# Fitting a helical minibinder to a Rieske domain

A patch that mixes oily, polar and charged groups poses a chemical problem: a binder must cover the hydrophobic parts without stranding a polar group away from water. The target here, a Rieske domain-containing protein from Gammaproteobacteria, has such a patch, formed by a short helix, strands and loops. All structures and binding effects below are computed, and however plausible, they remain unmeasured.

Target: MAYQVLEKLHRLQDGFIQSYRVGTVDVLLVQWQGRLYGFHNHCPHQGAPLHHGAVFDGVIRCPLHGLEYRLEDGEPITGFSGTLKRIDLIYEGATVGVDLSGMPLG

Starting binder, 87 residues: SSNEDYEFVYQMLQILIREYPNGDEAVRREIRKLLRRKNRSAERALRIVQRTLEKMRREGDREYVRYLEQLIRVAEAVVREERRRSQ

Predicted complex (target, then binder):
């Protein structure tokens, strides 16, 4: 396992949304109602980054065209877009990150 | 697994932080809900927090250690509640 740290746990709070570059992938980290979610930071519709969007009611809204996705499973609310590509989060001590061996590295 | 244990401790910590303004009983109530969802006893939860605290002390994360120490006190209270109910 090749662990890459994204963030320290004590810096996270509900409403947190940030993008992290990991190899060739931008990783979106979101916290909502005490839970962490990881996705490719790539809206399935036209590839827009999601970290400038809005998070509310268990949904993330893409800033480009307002397409909304459920945080629980990445599924689109409207049904007119693809599903957000999930990234499994790894917890190590006081940090959260990703396993590089499961990610494209350019 | 250790990843599941760290995630579990984080979830307990988020409950503590979120519910702290609402008082000790609110924190314990939400911790008991989490324990039921995870099918875990309070005694197991306490051991996991203790192990995590030992690791964080060695790594020198003083702020996280303070939170974990507070979480241990909550977990101990929930253990006492479980023991009373099982008698």

Each variant is compared with the parent sequence, meaning the best design up to that point.

## 1. Y10H

The starting binder has no reliable placement on the target, so Tyr10, in its first helix, has no known partners. What does histidine do here?

Prediction: The variant ranks better and becomes the parent sequence. His10 lies against the target's Leu9, Leu12 and Leu36 and hydrogen-bonds to its Gln31. A ring with a polar edge plausibly suits leucines bordered by an amide, though this does not explain why tyrosine fares worse.

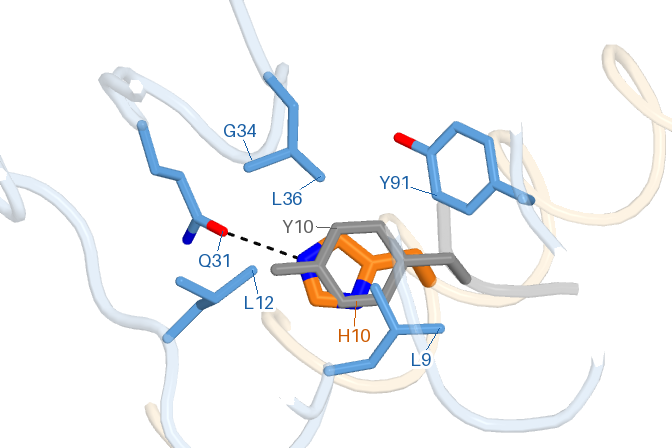
Y10H near target Leu9, Leu12, Gln31 and Leu36, with the old side chain gray, the new one orange and target residues blue. Each close-up shows one of several predicted models, with close polar atoms joined by dashes; the text goes by what most predictions agree on, which may be fewer bonds.

## 2. Q14E

One helical turn along, binder Gln14 hydrogen-bonds to target Gln31 and rests against it and Gly34. Can a similarly shaped acid stand in?

Prediction: Glutamate comes out far behind, with no dependable pose. It cannot donate a hydrogen bond as the amide does, and its charge may be unwelcome near target Asp14.

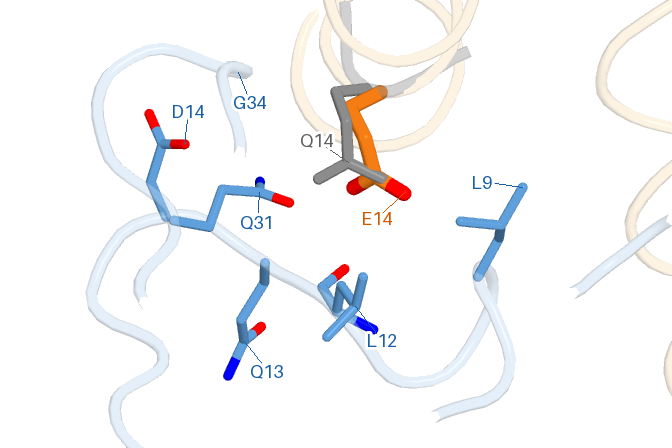
Q14E with target Asp14, Gln31 and Gly34.

## 3. N3R

Early in the first helix, binder Asn3 touches target Tyr91 and hydrogen-bonds to the backbone of Leu89 and Tyr91. How does long, positive arginine compare?

Prediction: It ranks worse, and the placement becomes uncertain. A short amide probably meets this stretch of backbone at a distance that arginine overshoots.

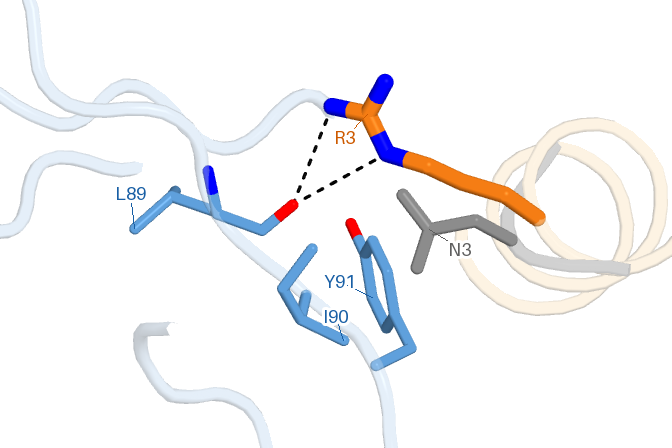
N3R beside target Leu89, Ile90 and Tyr91.

## 4. H10W/E59R

Binder His10 sits among the target's leucines and bonds to its Gln31, while Glu59, in the third helix, only grazes target Gly93. What follows from a larger ring and a reversed charge?

Prediction: This is a much poorer predicted binder, lacking a clear pose. Tryptophan may crowd the leucine patch, but either substitution could be responsible.

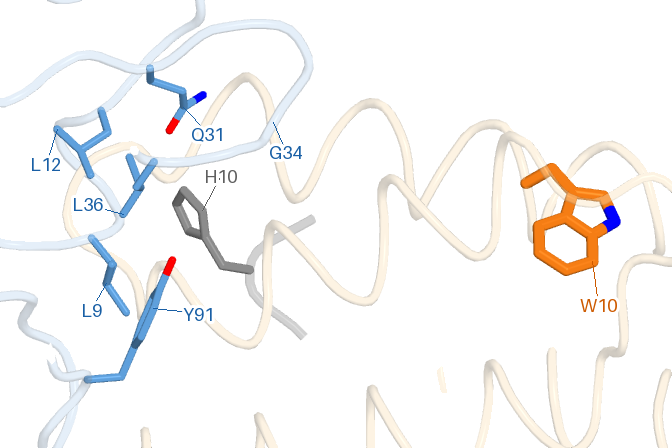
H10W laid onto the earlier design's pose, with target Leu9, Leu12, Gln31 and Leu36.

## 5. Y64F

Tyr64, in the binder's fourth helix, leans on target Leu9 and Ala94. Does its hydroxyl matter?

Prediction: Removing it is computed to be unfavorable, and the model no longer settles on a pose. Tyr64 shows no hydrogen bond to the target, so the contacts leave this unexplained.

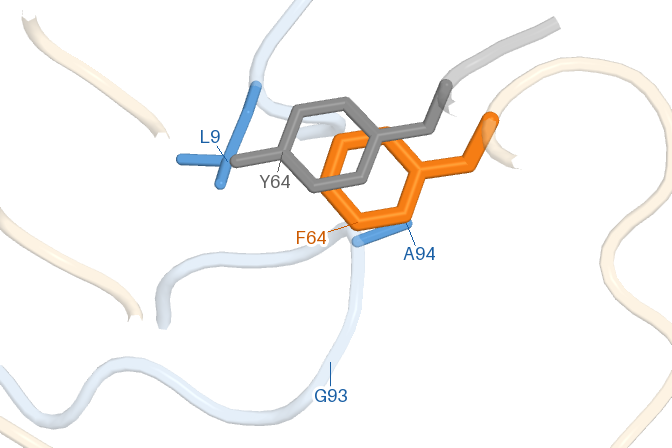
Y64F with target Leu9, Gly93 and Ala94.

## 6. E7L

Glu7, in the binder's first helix, lies against target Tyr91. How does a hydrophobic side chain fare beside that ring?

Prediction: Leucine comes out behind, with no trustworthy placement. Glutamate may serve by offering its methylenes to the ring while its charged tip stays in water, perhaps aided by nearby target Arg35.

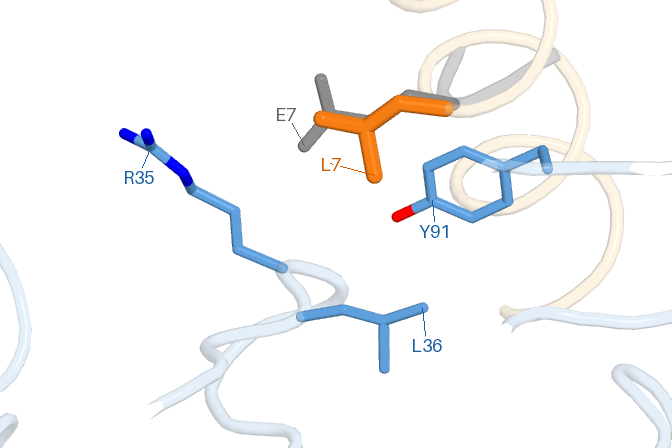
E7L with target Arg35, Leu36 and Tyr91.

## 7. D61E

Asp61, in the loop before the binder's fourth helix, touches target Ala94. What difference does an extra methylene make?

Prediction: The variant ranks far better and becomes the parent sequence. Glu61 keeps the Ala94 contact and forms a salt bridge with target Lys8, which the longer reach probably allows. Elsewhere, binder Tyr6 now meets target Glu92 and Gly93, while binder His10 loses touch with Leu36.

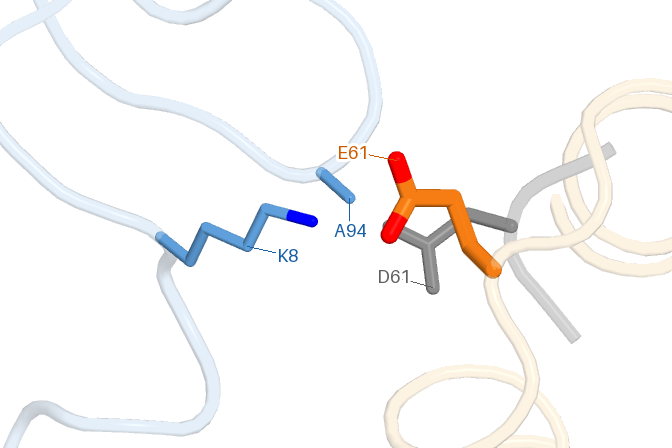
D61E with target Lys8 and Ala94.

## 8. N3R

In the new parent sequence, binder Asn3 hydrogen-bonds to the backbone of target Tyr91. How does arginine do in this setting?

Prediction: By the model, the variant is much less likely to bind. Arg3 bonds to the backbone of target Leu89 instead, suggesting that a bond made with a long, flexible side chain is a poor replacement.

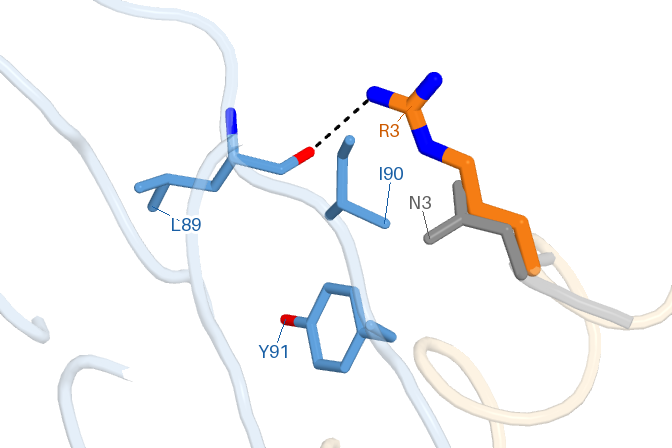
N3R with target Leu89, Ile90 and Tyr91.

## 9. V74A

Val74, in the binder's fourth helix, has no lasting contact with the target. What happens when it shrinks to alanine?

Prediction: The variant falls far behind. Ala74 also stays clear of the target, so interface contacts offer no explanation. Valine may support the packing between helices that holds the binding face in shape.

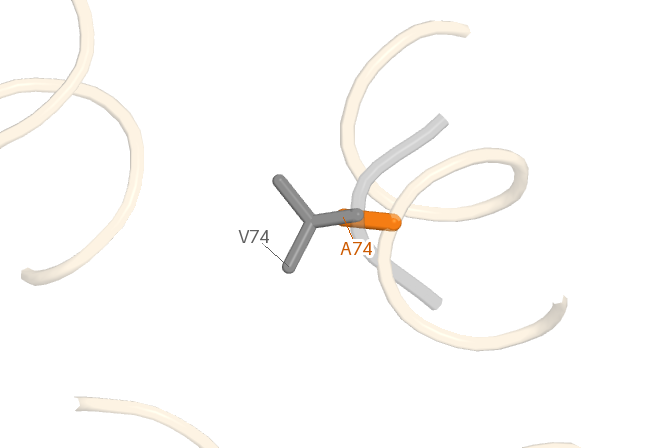
V74A, with no target residue close enough to draw.

## 10. N22R

Asn22, at the far end of the binder's first helix, also lacks a regular target partner. What does a positive charge do here?

Prediction: The ranking is about the same, and the parent sequence stays. Arg22 finds no partner either and may simply face solvent.

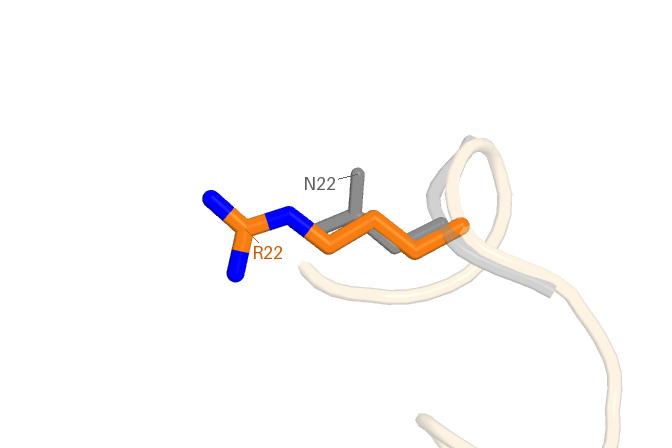
N22R, with no target residue near enough to show.

## 11. Y64W

Binder Tyr64 still rests on target Leu9 and Ala94. How does tryptophan's broader ring compare?

Prediction: It ranks far worse, and the pose becomes unreliable. Since phenylalanine also loses ground, an aromatic ring alone seems insufficient; tyrosine's shape and polar tip may both matter.

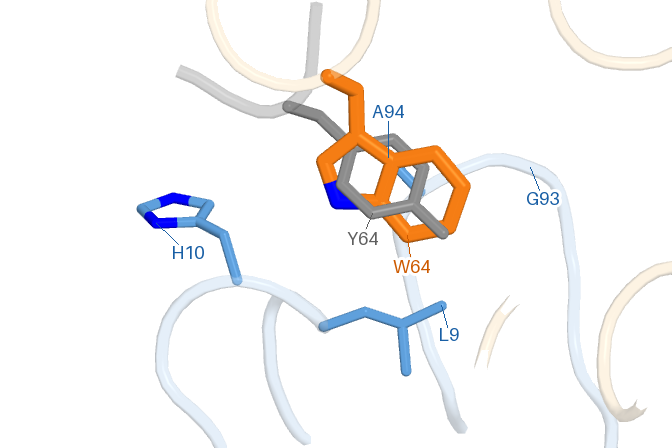
Y64W with target Leu9, His10, Gly93 and Ala94.

## 12. E61R

Binder Glu61 pairs with target Lys8 and touches Ala94. What comes of putting arginine in this loop?

Prediction: The substitution is computed to be strongly unfavorable, leaving no convincing pose. Arginine cannot make the salt bridge and probably repels the lysine.

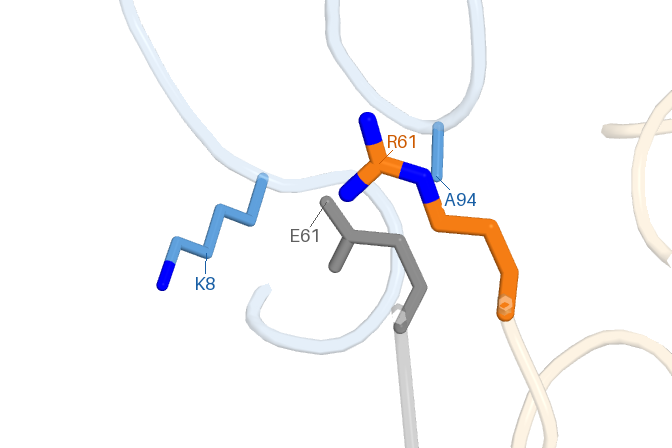
E61R with target Lys8 and Ala94.

## 13. H10Y/Q50R

Binder His10 now touches target Leu9, Leu12 and Tyr91 and bonds to Gln31. Gln50, in the binder's third helix, has no persistent target contact. How do the original tyrosine and a new arginine fare together?

Prediction: The pair comes out ahead and is carried into the parent sequence. Tyr10 keeps Leu9, Tyr91 and the Gln31 bond, trading Leu12 for Leu36, while Arg50 stays off the interface. Binder Asn3 gains a hydrogen bond to target Glu92, and binder Gln14 stops pressing against Gln31 but still bonds to it.

Neither substitution can take the credit alone. Still, Tyr10 now belongs to a well-defined interface, as it did not at the start, so its value may depend on other residues such as binder Glu61.

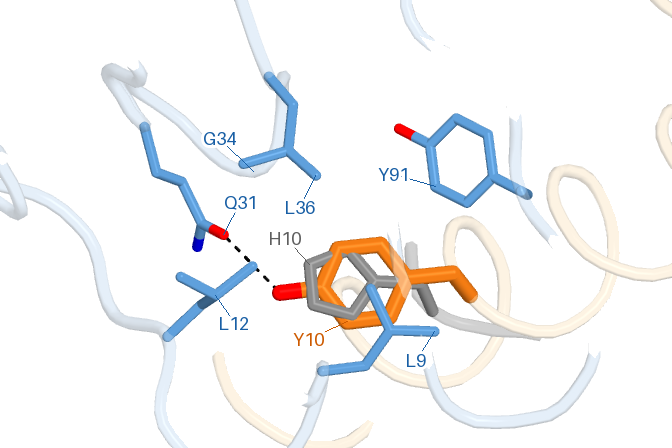
H10Y with target Leu9, Leu12, Gln31, Leu36 and Tyr91.

## 14. N3R

Binder Asn3 now touches target Ile90 and hydrogen-bonds to Glu92 and the Tyr91 backbone. With an acid among these partners, how does arginine rank?

Prediction: It ranks far worse, with no secure placement. Arginine has lost in three backgrounds, suggesting that a compact fit matters more here than a possible charge pair.

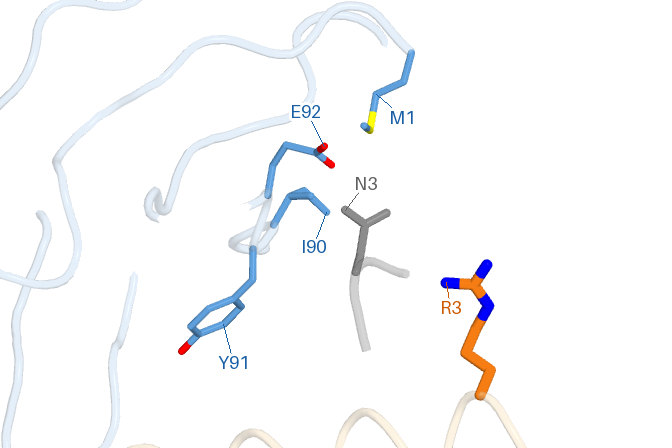
N3R laid onto the earlier design's pose, with target Ile90, Tyr91 and Glu92.

## 15. E7K/I15T

Binder Glu7 lies on target Tyr91, while Ile15, in the same helix, makes no sustained target contact. What do a charge reversal and a smaller, polar residue do together?

Prediction: They make a much poorer predicted binder. Lys7 still touches Tyr91 and Thr15 stays off the target, but the pose shifts. Binder Asn3 loses its bond to target Glu92, and binder Glu61 its salt bridge to Lys8. Either the new charge or altered packing within the binder could be the cause.

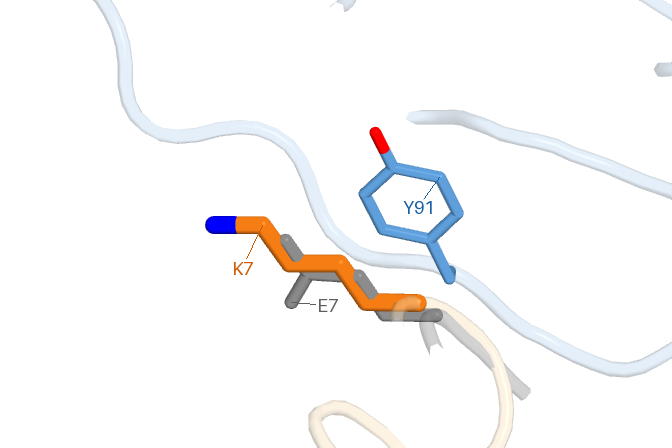
E7K beside target Tyr91.

## 16. Y10L/E61W

Binder Tyr10 contacts target Leu9, Leu36 and Tyr91 and bonds to Gln31; binder Glu61 pairs with Lys8 and touches Ala94. Can hydrophobic residues take over both roles?

Prediction: The variant comes out far behind, without a credible pose. Leucine cannot hydrogen-bond through its side chain and tryptophan cannot form a salt bridge. Both losses may matter, but their shares are unknown.

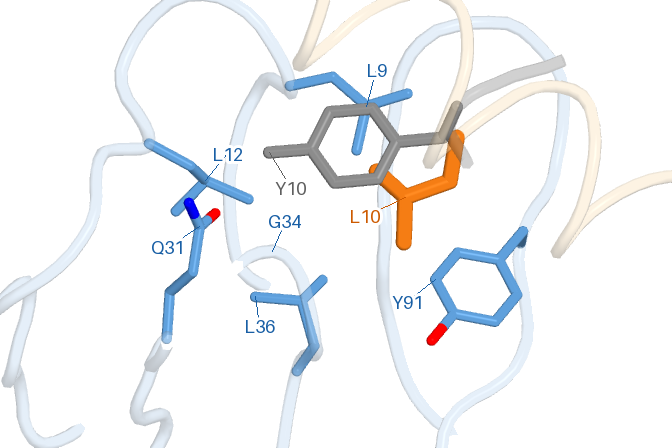
Y10L with target Leu9, Gln31, Leu36 and Tyr91.

## 17. E7K

Binder Glu7 rests against target Tyr91. What does lysine do there when Ile15 is left in place?

Prediction: Binding is much less likely, by the model, and the placement is uncertain. E7K therefore suffices for a large loss without I15T. With leucine also behind, the negative charge seems to matter, although no salt bridge to the target accounts for it.

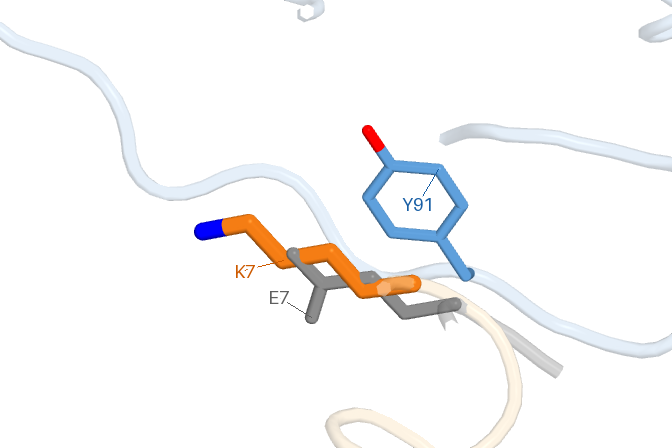
E7K with target Tyr91.

## The final design

The best design is variant 13. It differs from the start only by Q50R/D61E, yet ranks far better and has a confidently predicted interface.

Final binder: SSNEDYEFVYQMLQILIREYPNGDEAVRREIRKLLRRKNRSAERALRIVRRTLEKMRREGEREYVRYLEQLIRVAEAVVREERRRSQ

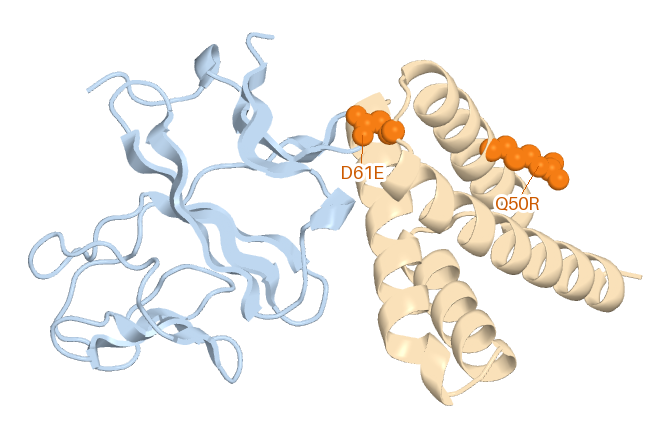
The whole final complex, with the target pale blue, the binder pale orange and side chains that differ from the start as orange spheres.

## What this target wants

Along the binder's first helix, the predictions favor a short amide, Asn3, against target Ile90, Tyr91 and Glu92, and an acid, Glu7, beside Tyr91. Position 10 suits a ring with a polar group, such as tyrosine or histidine, that can cover the target's leucines and bond to its Gln31. Neutral Gln14 bonds to that same glutamine.

Farther along the binder, they favor Glu61, long enough to reach target Lys8, and Tyr64 against Leu9 and Ala94. The remaining contacts were never varied: binder Tyr6 against target Tyr91, Glu92 and Gly93, binder Met56 against Gly93 and Ala94, and binder Glu63 against target His10.

The predictions disfavor arginine at binder positions 3 and 61, lysine or leucine at 7, glutamate at 14, and phenylalanine or tryptophan at 64. They also favor keeping binder Val74 over a smaller alanine, even though it lies away from the target.